A phenylalanine at the end of a helical stretch stood out at this site, ringed by side chains from all three of the nanobody's binding loops (CDRs). It belonged to the target, the replication protein A 14 kDa subunit of stony corals (Scleractinia).

Target: MEAPRVNASMLTQYSGKTVCLVGNVTEISSNGAELKLMACDHKVVKVTLDVPLDEKLQGAVEVIGRVENNCSLSGHRIIPYSNDFDLDAYSQAVSLAADFPEIFGSTQLNGFGH

Starting nanobody: EVQLVESGGRLVRTGGSLRLSCAASGFTSRILAMGWFRQAPGKEREVVAAIVVFLDETTHASFVKGRFTISRDNAKNTVYLQMNSLKPEDTAVYYCAAFAEPPPGSREYAIYWGQGTQVTVSS

Predicted starting complex, target first:
């Protein structure tokens, strides 16, 4: 199963589906079970996690999770990116790929479908 | 000035190999993706292979699966198309394209095309 790469503005199209969303961590709840992710399109996405996070997580992260009806994510996998990751360029590349699916197709190589 | 310069197209025999290259220069916007397209006489231009730079992910058209491979030089804005097991139906003009960030005030990606390089595959 593949998890397509999306920007936050695309989440309404993916309700009930598993996606890959990248953004900067802005908040982590005290118990580590929730976080807020700021995407380049200035939208904040709430992520609820199966496994609580280490409080040291910061910067750009990749979240693989199911899109809920309220456009939050039920996340089951988080991958931190390096501190110098160019999130804006990434977000524009994702938007480009979505606008030309006949050229770029799926951008996820080894995603989970659940 | 923006330039995409293709090279490597020539006449080869069926079963032969070629490597095309495309060097991008003069871009003031970030290149988000690059790709190879081809156009045979009387046909529409079609995608052959593409690479999304920041995702490091490639796509190949089904008609070239296993025969052609796109790759990129990370140190330069250069992409390659390795073409193996060439067939007469691969005869076409091959074009490099670059998809760049929209310029300020635009919502549409800037798409730049090279001049094309002719590949001819003989029986």
């Amino acid at each position: 199963m593949e998890a397509p790469r999306v920007n936050a503005s695309m989440l309404t199209q993916y309700s009930g589906k598993t996606v890959c969303l990248v953004g900067n961590v802005t908040e982590i709840s005290s118990n580590g079970a929730e976080l807020k992710l700021m995407a380049c399109d200035h939208k904040v996405v709430k992520v609820t996690l199966d496994v609580p996070l280490d409080e040291k997580l910061q910067g750009a992260v990749e979240v693989i999770g199911r899109v809920e009806n309220n456009c939050s994510l039920s996340g089951h996998r988080i991958i931190p990116y390096s501190n110098d990751f160019d999130l804006d360029a990434y977000s524009q590349a994702v938007s480009l790929a979505a606008d030309f699916p006949e050229i770029f197709g799926s951008t996820q190589l080894n995603g989970f479908g659940h | 000035e923006v330039q995409l310069v293709e090279s490597g197209g020539r006449l080869v025999r069926t079963g032969g190999s070629l490597r095309l290259s495309c060097a991008a220069s003069g871009f003031t916007s970030r290149i988000l993706a690059m790709g190879w397209f081809r156009q045979a006489p009387g046909k529409e231009r079609e995608v052959v292979a593409a690479i999304v730079v920041f995702l490091d992910e490639t796509t190949h058209a089904s008609f070239v699966k296993g025969r052609f491979t796109i790759s990129r030089d990370n140190a330069k804005n250069t992409v390659y198309l390795q073409m193996n097991s060439l067939k007469p139906e691969d005869t076409a003009v091959y074009y490099c394209a670059a998809f760049a960030e929209p310029p300020p005030g635009s919502r549409e990606y800037a798409i730049y095309w090279g001049q094309g390089t002719q590949v001819t595959v003989s029986s």

Numbering ran sequentially along each chain, without an antibody scheme. Besides that residue, Phe104, the site included the target's helical face from Asp88 onward and its loop residues Arg5 and Asp86. No experiment stood behind the structures or binding outcomes; all were predictions. Each design was built on the best so far, the incumbent, and compared with it.

The first design combined Phe54→Asp and Leu55→Met in CDR2, where Phe54 had rested on target Ala89, and Leu55 on target Arg5 and Tyr90. In predicted binding, the variant was severely impaired. No reliable pose emerged. Burying a carboxylate in place of a ring may have been costly, though neither swap was tested alone.

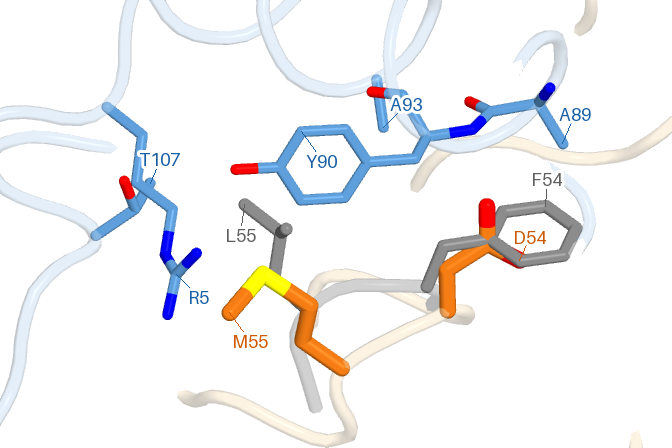
Phe54→Asp and Leu55→Met overlaid on the earlier pose near target Arg5, Ala89 and Tyr90, with old side chains gray, new ones orange and target residues blue. These views use one predicted model apiece and draw its polar contacts as dashes; the description keeps to bonds found in a majority of the models.

Next came Thr59→Tyr in CDR2 and Tyr109→Gln in CDR3. Thr59 had touched target Phe104, while Tyr109 had lain against target Ser95 and Leu96, hydrogen-bonding to the latter's backbone. Predicted binding went down. The binder's placement was uncertain, leaving crowding at 59 and lost ring packing at 109 as possible causes.

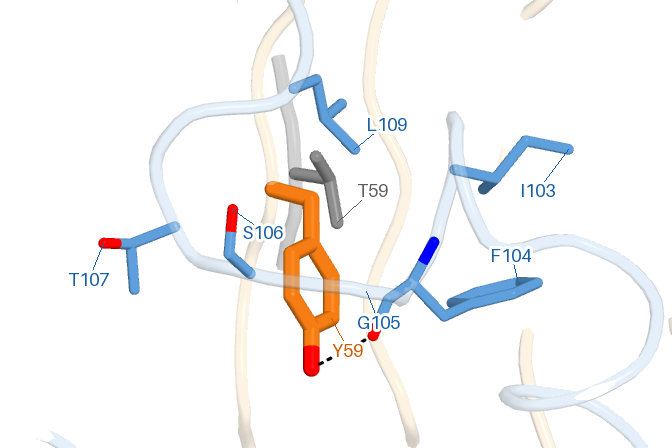
Thr59→Tyr beside target Ile103 and Phe104.

Val52→Tyr in CDR2 was paired with Glu101→Leu in CDR3. Val52 had contacted target Ala93 and Phe104; Glu101 had hydrogen-bonded to target Gln92, close to the target's similarly charged Asp88. With these swaps, modelled binding came out weaker than the incumbent's. There was no dependable pose to inspect, but tyrosine may have been too bulky for valine's space.

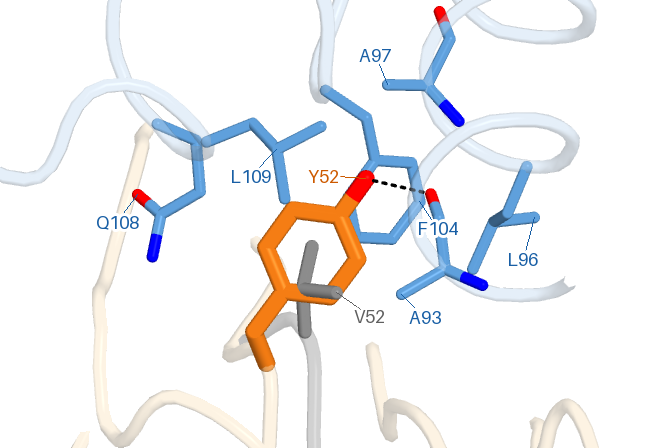
Val52→Tyr near target Ala93, Leu96 and Phe104.

Ala50→Lys changed a CDR2 residue whose methyl group had met target Phe104. Binding-wise, the variant was predicted to be greatly impaired. It could not be placed with confidence, and a long, charged side chain probably had neither room nor water enough beside that ring.

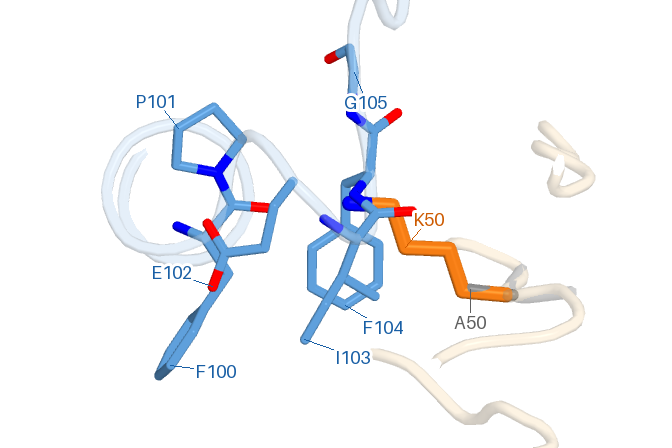
Ala50→Lys overlaid on the earlier pose near target Ile103 and Phe104.

Glu101→Arg and Tyr109→Phe replaced the acid near target Asp88 and the ring on target Ser95 and Leu96. Predicted binding went up, and this design became the incumbent. Arg101 formed a salt bridge with target Asp88 and still touched Gln92, while Phe109 lay against target Gln92, Ser95, Leu96 and Asp99. Elsewhere, binder Arg30 let go of target Asp86 and Ala89, and binder Val52 reached target Leu109. Turning repulsion into attraction was a plausible explanation, but the two swaps shared the credit.

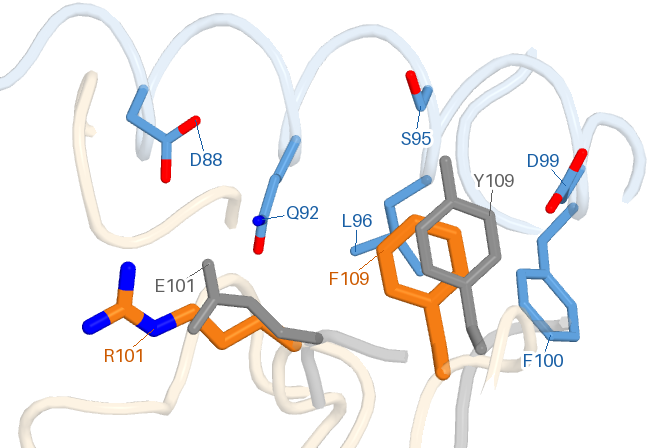
Glu101→Arg and Tyr109→Phe with target Asp88, Gln92, Ser95 and Leu96.

Thr59→Met altered a residue that now sat against target Ser106 and Thr107. Computed binding came out about equal to the incumbent's, and threonine stayed. Met59 touched target Ile103 instead, apparently trading one modest contact for another.

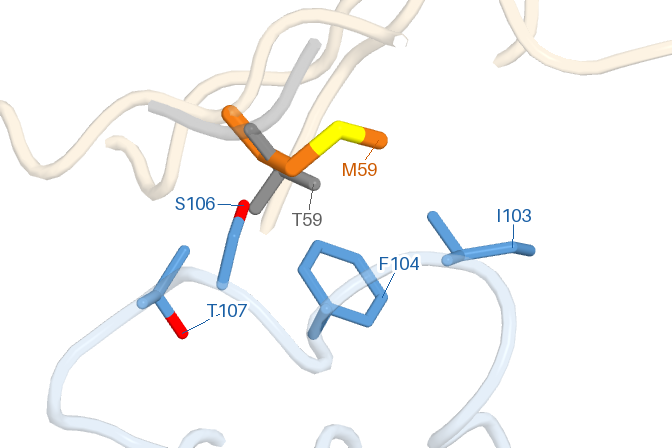
Thr59→Met among target Ile103, Phe104, Ser106 and Thr107.

Leu32→Val in CDR1 came with Val52→Asp. Leu32 had spanned target Ala89, Gln92 and Leu96, and Val52 had touched target Phe104 and Leu109. The variant's predicted binding was badly impaired. No trustworthy pose resulted; an acid stripped of water beside target Phe104 was one suspect.

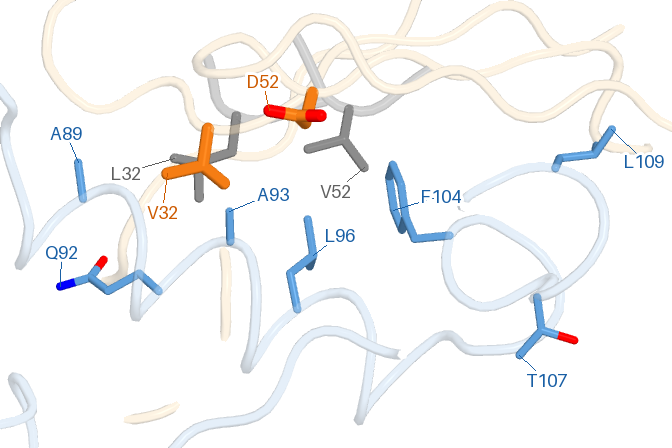
Leu32→Val and Val52→Asp near target Gln92, Leu96 and Phe104.

Leu32→Val was then made alone, shortening the side chain on target Ala89, Gln92 and Leu96. Modelled binding went down. Val32 only grazed target Gln92 and Leu96, suggesting that leucine's reach mattered, and the binder's CDR2 lost some packing too. The steeper fall in the previous design implied that Val52→Asp had done additional harm.

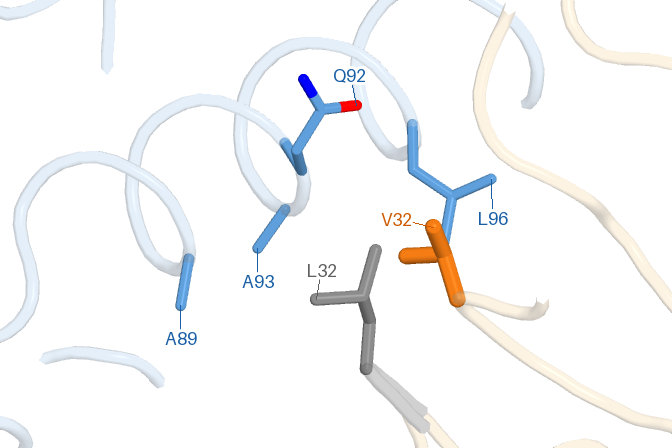
Leu32→Val facing target Ala89, Gln92 and Leu96.

Leu32→Asp revisited that position alongside Phe54→Tyr, whose original ring now contacted target Phe85, Ala89 and Tyr90. With this pair, predicted binding came out weaker than the incumbent's. The pose was unresolved. Both swaps brought polar groups to largely nonpolar contacts, so either could have been responsible.

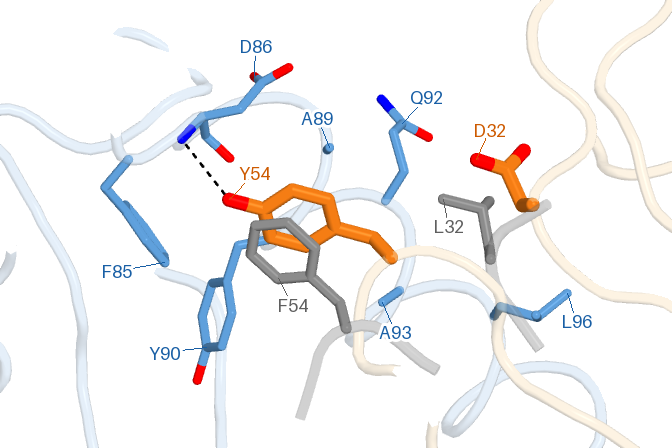
Leu32→Asp and Phe54→Tyr near target Phe85, Ala89, Tyr90 and Leu96.

In CDR3, Phe99→Ser accompanied Arg101→Tyr. Phe99 had nestled among target Leu96, Ile103 and Phe104, and Arg101 had paired with target Asp88. In binding terms, the variant was computed to be heavily impaired. It lacked a convincing pose, perhaps because hydrophobic packing and a charge pair were removed together.

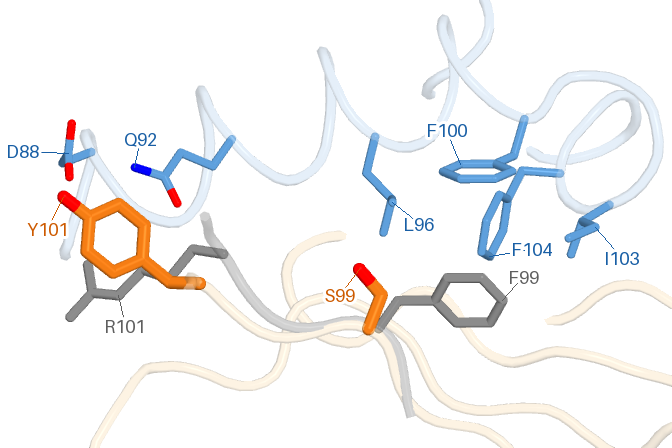
Phe99→Ser and Arg101→Tyr overlaid on the earlier pose near target Asp88, Leu96 and Phe104.

Leu55→Trp enlarged the CDR2 residue lying against target Arg5, Tyr90 and Leu109. Predicted binding went up sharply, making this the incumbent. Trp55 kept target Arg5 and Tyr90 and added Ala93 and Val94, while binder Leu32 also reached target Ala93. The broad indole ring probably covered the helix more fully, outweighing losses that included binder Glu57's salt bridge to target Arg5.

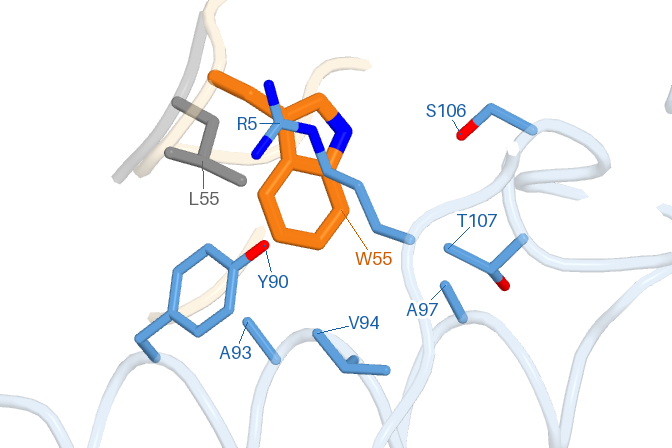
Leu55→Trp with target Arg5, Tyr90, Ala93 and Val94.

Glu57→His replaced a CDR2 acid that now lay near another acid, target Glu2. Modelled binding came out level with the incumbent's, and the swap was not kept. His57 hydrogen-bonded to target Glu2, but competition from water may have left that bond worth little.

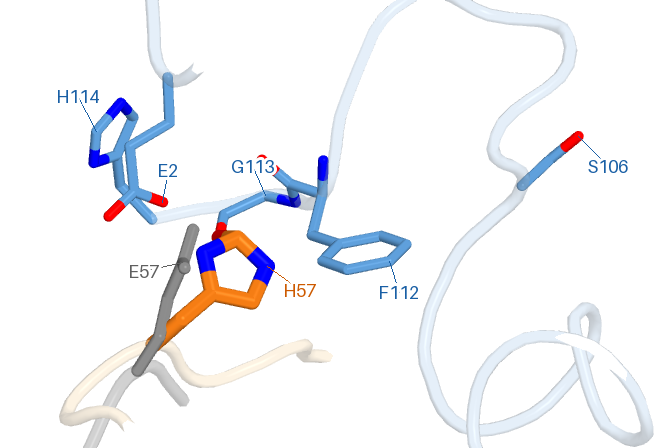
Glu57→His near target Glu2.

Trp55→Met and Phe109→Leu exchanged rings for nonaromatic side chains. Trp55 had covered target Arg5, Tyr90, Ala93 and Val94, and Phe109 target Gln92, Ser95 and Leu96. Expected binding was strongly impaired. Met55 retained only target Arg5 and Tyr90, and binder Leu109 touched target Leu96 and Phe100. Reduced coverage of the helix likely mattered more than the return of binder Glu57's salt bridge.

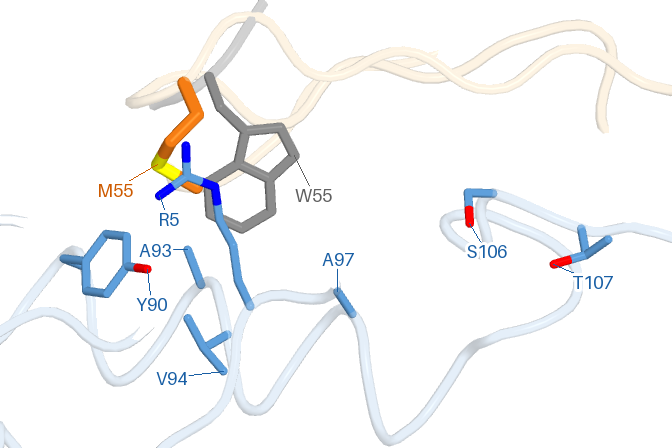
Trp55→Met beside target Arg5, Tyr90, Ala93 and Val94.

Glu108→Ile and Ala110→Pro changed CDR3 residues that had made no lasting contact with the target. Predicted binding went up, and both swaps were carried forward. Neither new residue engaged the target steadily, and binder Arg101 now paired with target Asp86 instead of Asp88. The contacts did not explain the gain, although proline might have stiffened the loop.

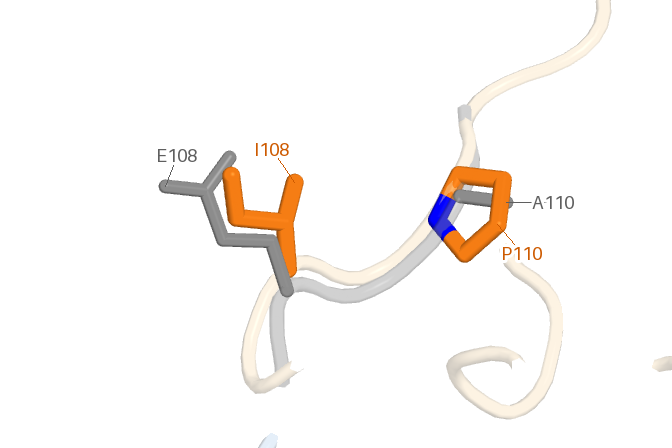
Glu108→Ile and Ala110→Pro, with no target residue close enough to draw.

Trp55→Asp and Phe109→Trp returned to the rings lying over target Tyr90 and Leu96, respectively. With them, computed binding came out far weaker than the incumbent's. Asp55 formed a salt bridge with target Arg5 but gave up the helix packing. Trp109 kept its predecessor's contacts, reached target Phe100 and hydrogen-bonded to target Asp99. These additions seemingly could not repay the loss at 55, though the swaps were not separated.

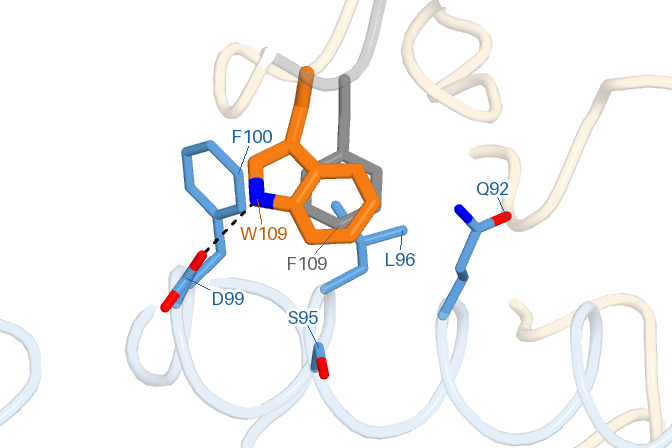
Phe109→Trp with target Leu96, Asp99 and Phe100.

Phe54→Val replaced the ring then touching target Phe85, Ala89, Tyr90 and Ala93. As for binding, the variant was predicted to be impaired. Val54 reached only target Tyr90 and Ala93, suggesting that this position needed size as well as hydrophobicity.

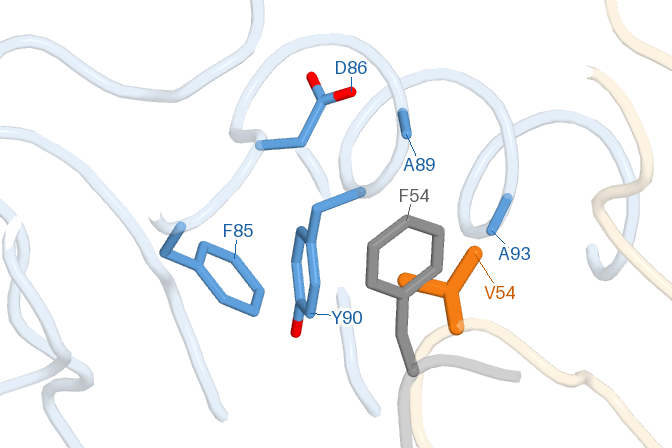
Phe54→Val among target Phe85, Ala89, Tyr90 and Ala93.

Thr59→Ile was combined with Arg101→Leu. In the incumbent, Thr59 hydrogen-bonded to the backbone of target Ile103 and touched Phe104, while Arg101 bridged to target Asp86, touched Ala89 and hydrogen-bonded to Gln92. Modelled binding went down. The pose shifted, leaving Ile59 on target Phe100 and Phe104, and Leu101 on target Ala89 and Gln92. Losing polar bonds probably hurt, even though binder Arg30 picked up target Asp86.

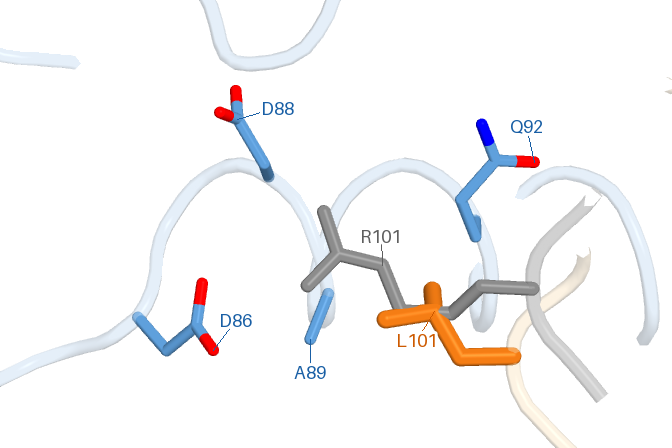
Arg101→Leu near target Asp86, Ala89 and Gln92.

Thr59→Val and Arg101→Lys changed the same partners of target Ile103 and Asp86, preserving threonine's shape and arginine's charge. Predicted binding came out weaker than the incumbent's. In a shifted pose, Val59 met target Phe100 and Phe104, Lys101 paired with target Asp88 but left Gln92, and binder Leu32, Ala33 and Phe37 lost contacts as others formed. The hydroxyl, the guanidinium group or both may have helped to position the binder.

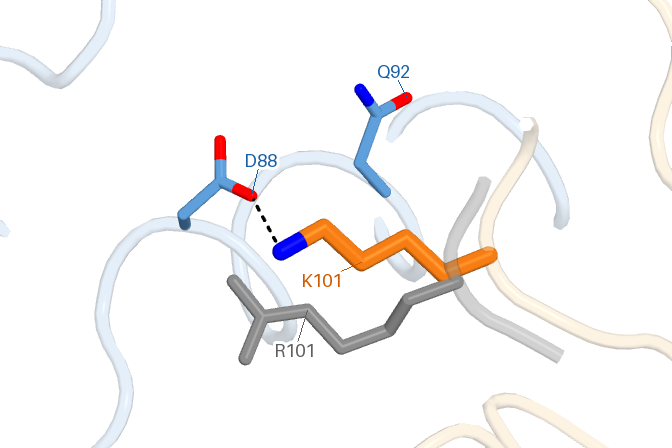
Arg101→Lys near target Asp88 and Gln92, with the old binder overlaid on the new pose.

The best design overall carried Leu55→Trp, Glu101→Arg, Glu108→Ile, Tyr109→Phe and Ala110→Pro. Its interface was modelled with confidence, and it was predicted to bind far better than the start.

Final nanobody: EVQLVESGGRLVRTGGSLRLSCAASGFTSRILAMGWFRQAPGKEREVVAAIVVFWDETTHASFVKGRFTISRDNAKNTVYLQMNSLKPEDTAVYYCAAFARPPPGSRIFPIYWGQGTQVTVSS

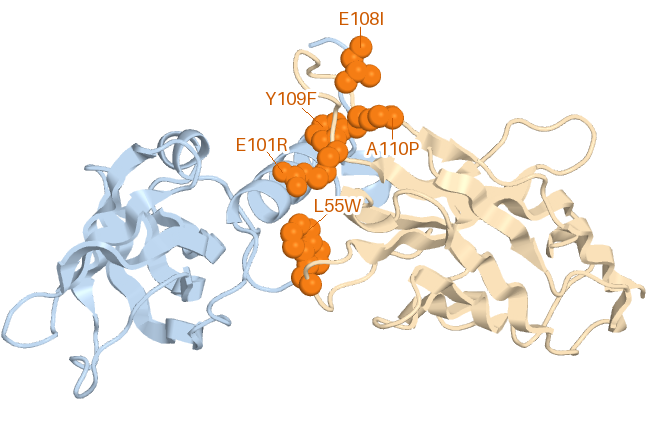
The whole final complex, with the target pale blue, the binder pale orange and side chains that differ from the start as orange spheres.

The predictions favored broad hydrophobic coverage of the target's helix. Single swaps supported the binder's Trp55, Phe54 and Leu32, while support for a ring at 109 came only from paired changes. Around target Ile103 and Phe104, the favored binder kept small Ala33, Ala50 and Val52, together with Phe99 and the framework's Phe37 and Val47. It placed arginine at 101, facing target Asp86 and Asp88, and threonine at 59, although methionine had been tolerated there. Its Ile108 and Pro110 helped as a pair, for reasons that remained unclear. The changes to avoid, on these predictions, were charges beside target Phe104, smaller or acidic side chains at binder positions 32, 54 and 55, and giving up the hydrogen bonds of Thr59 and Arg101 together.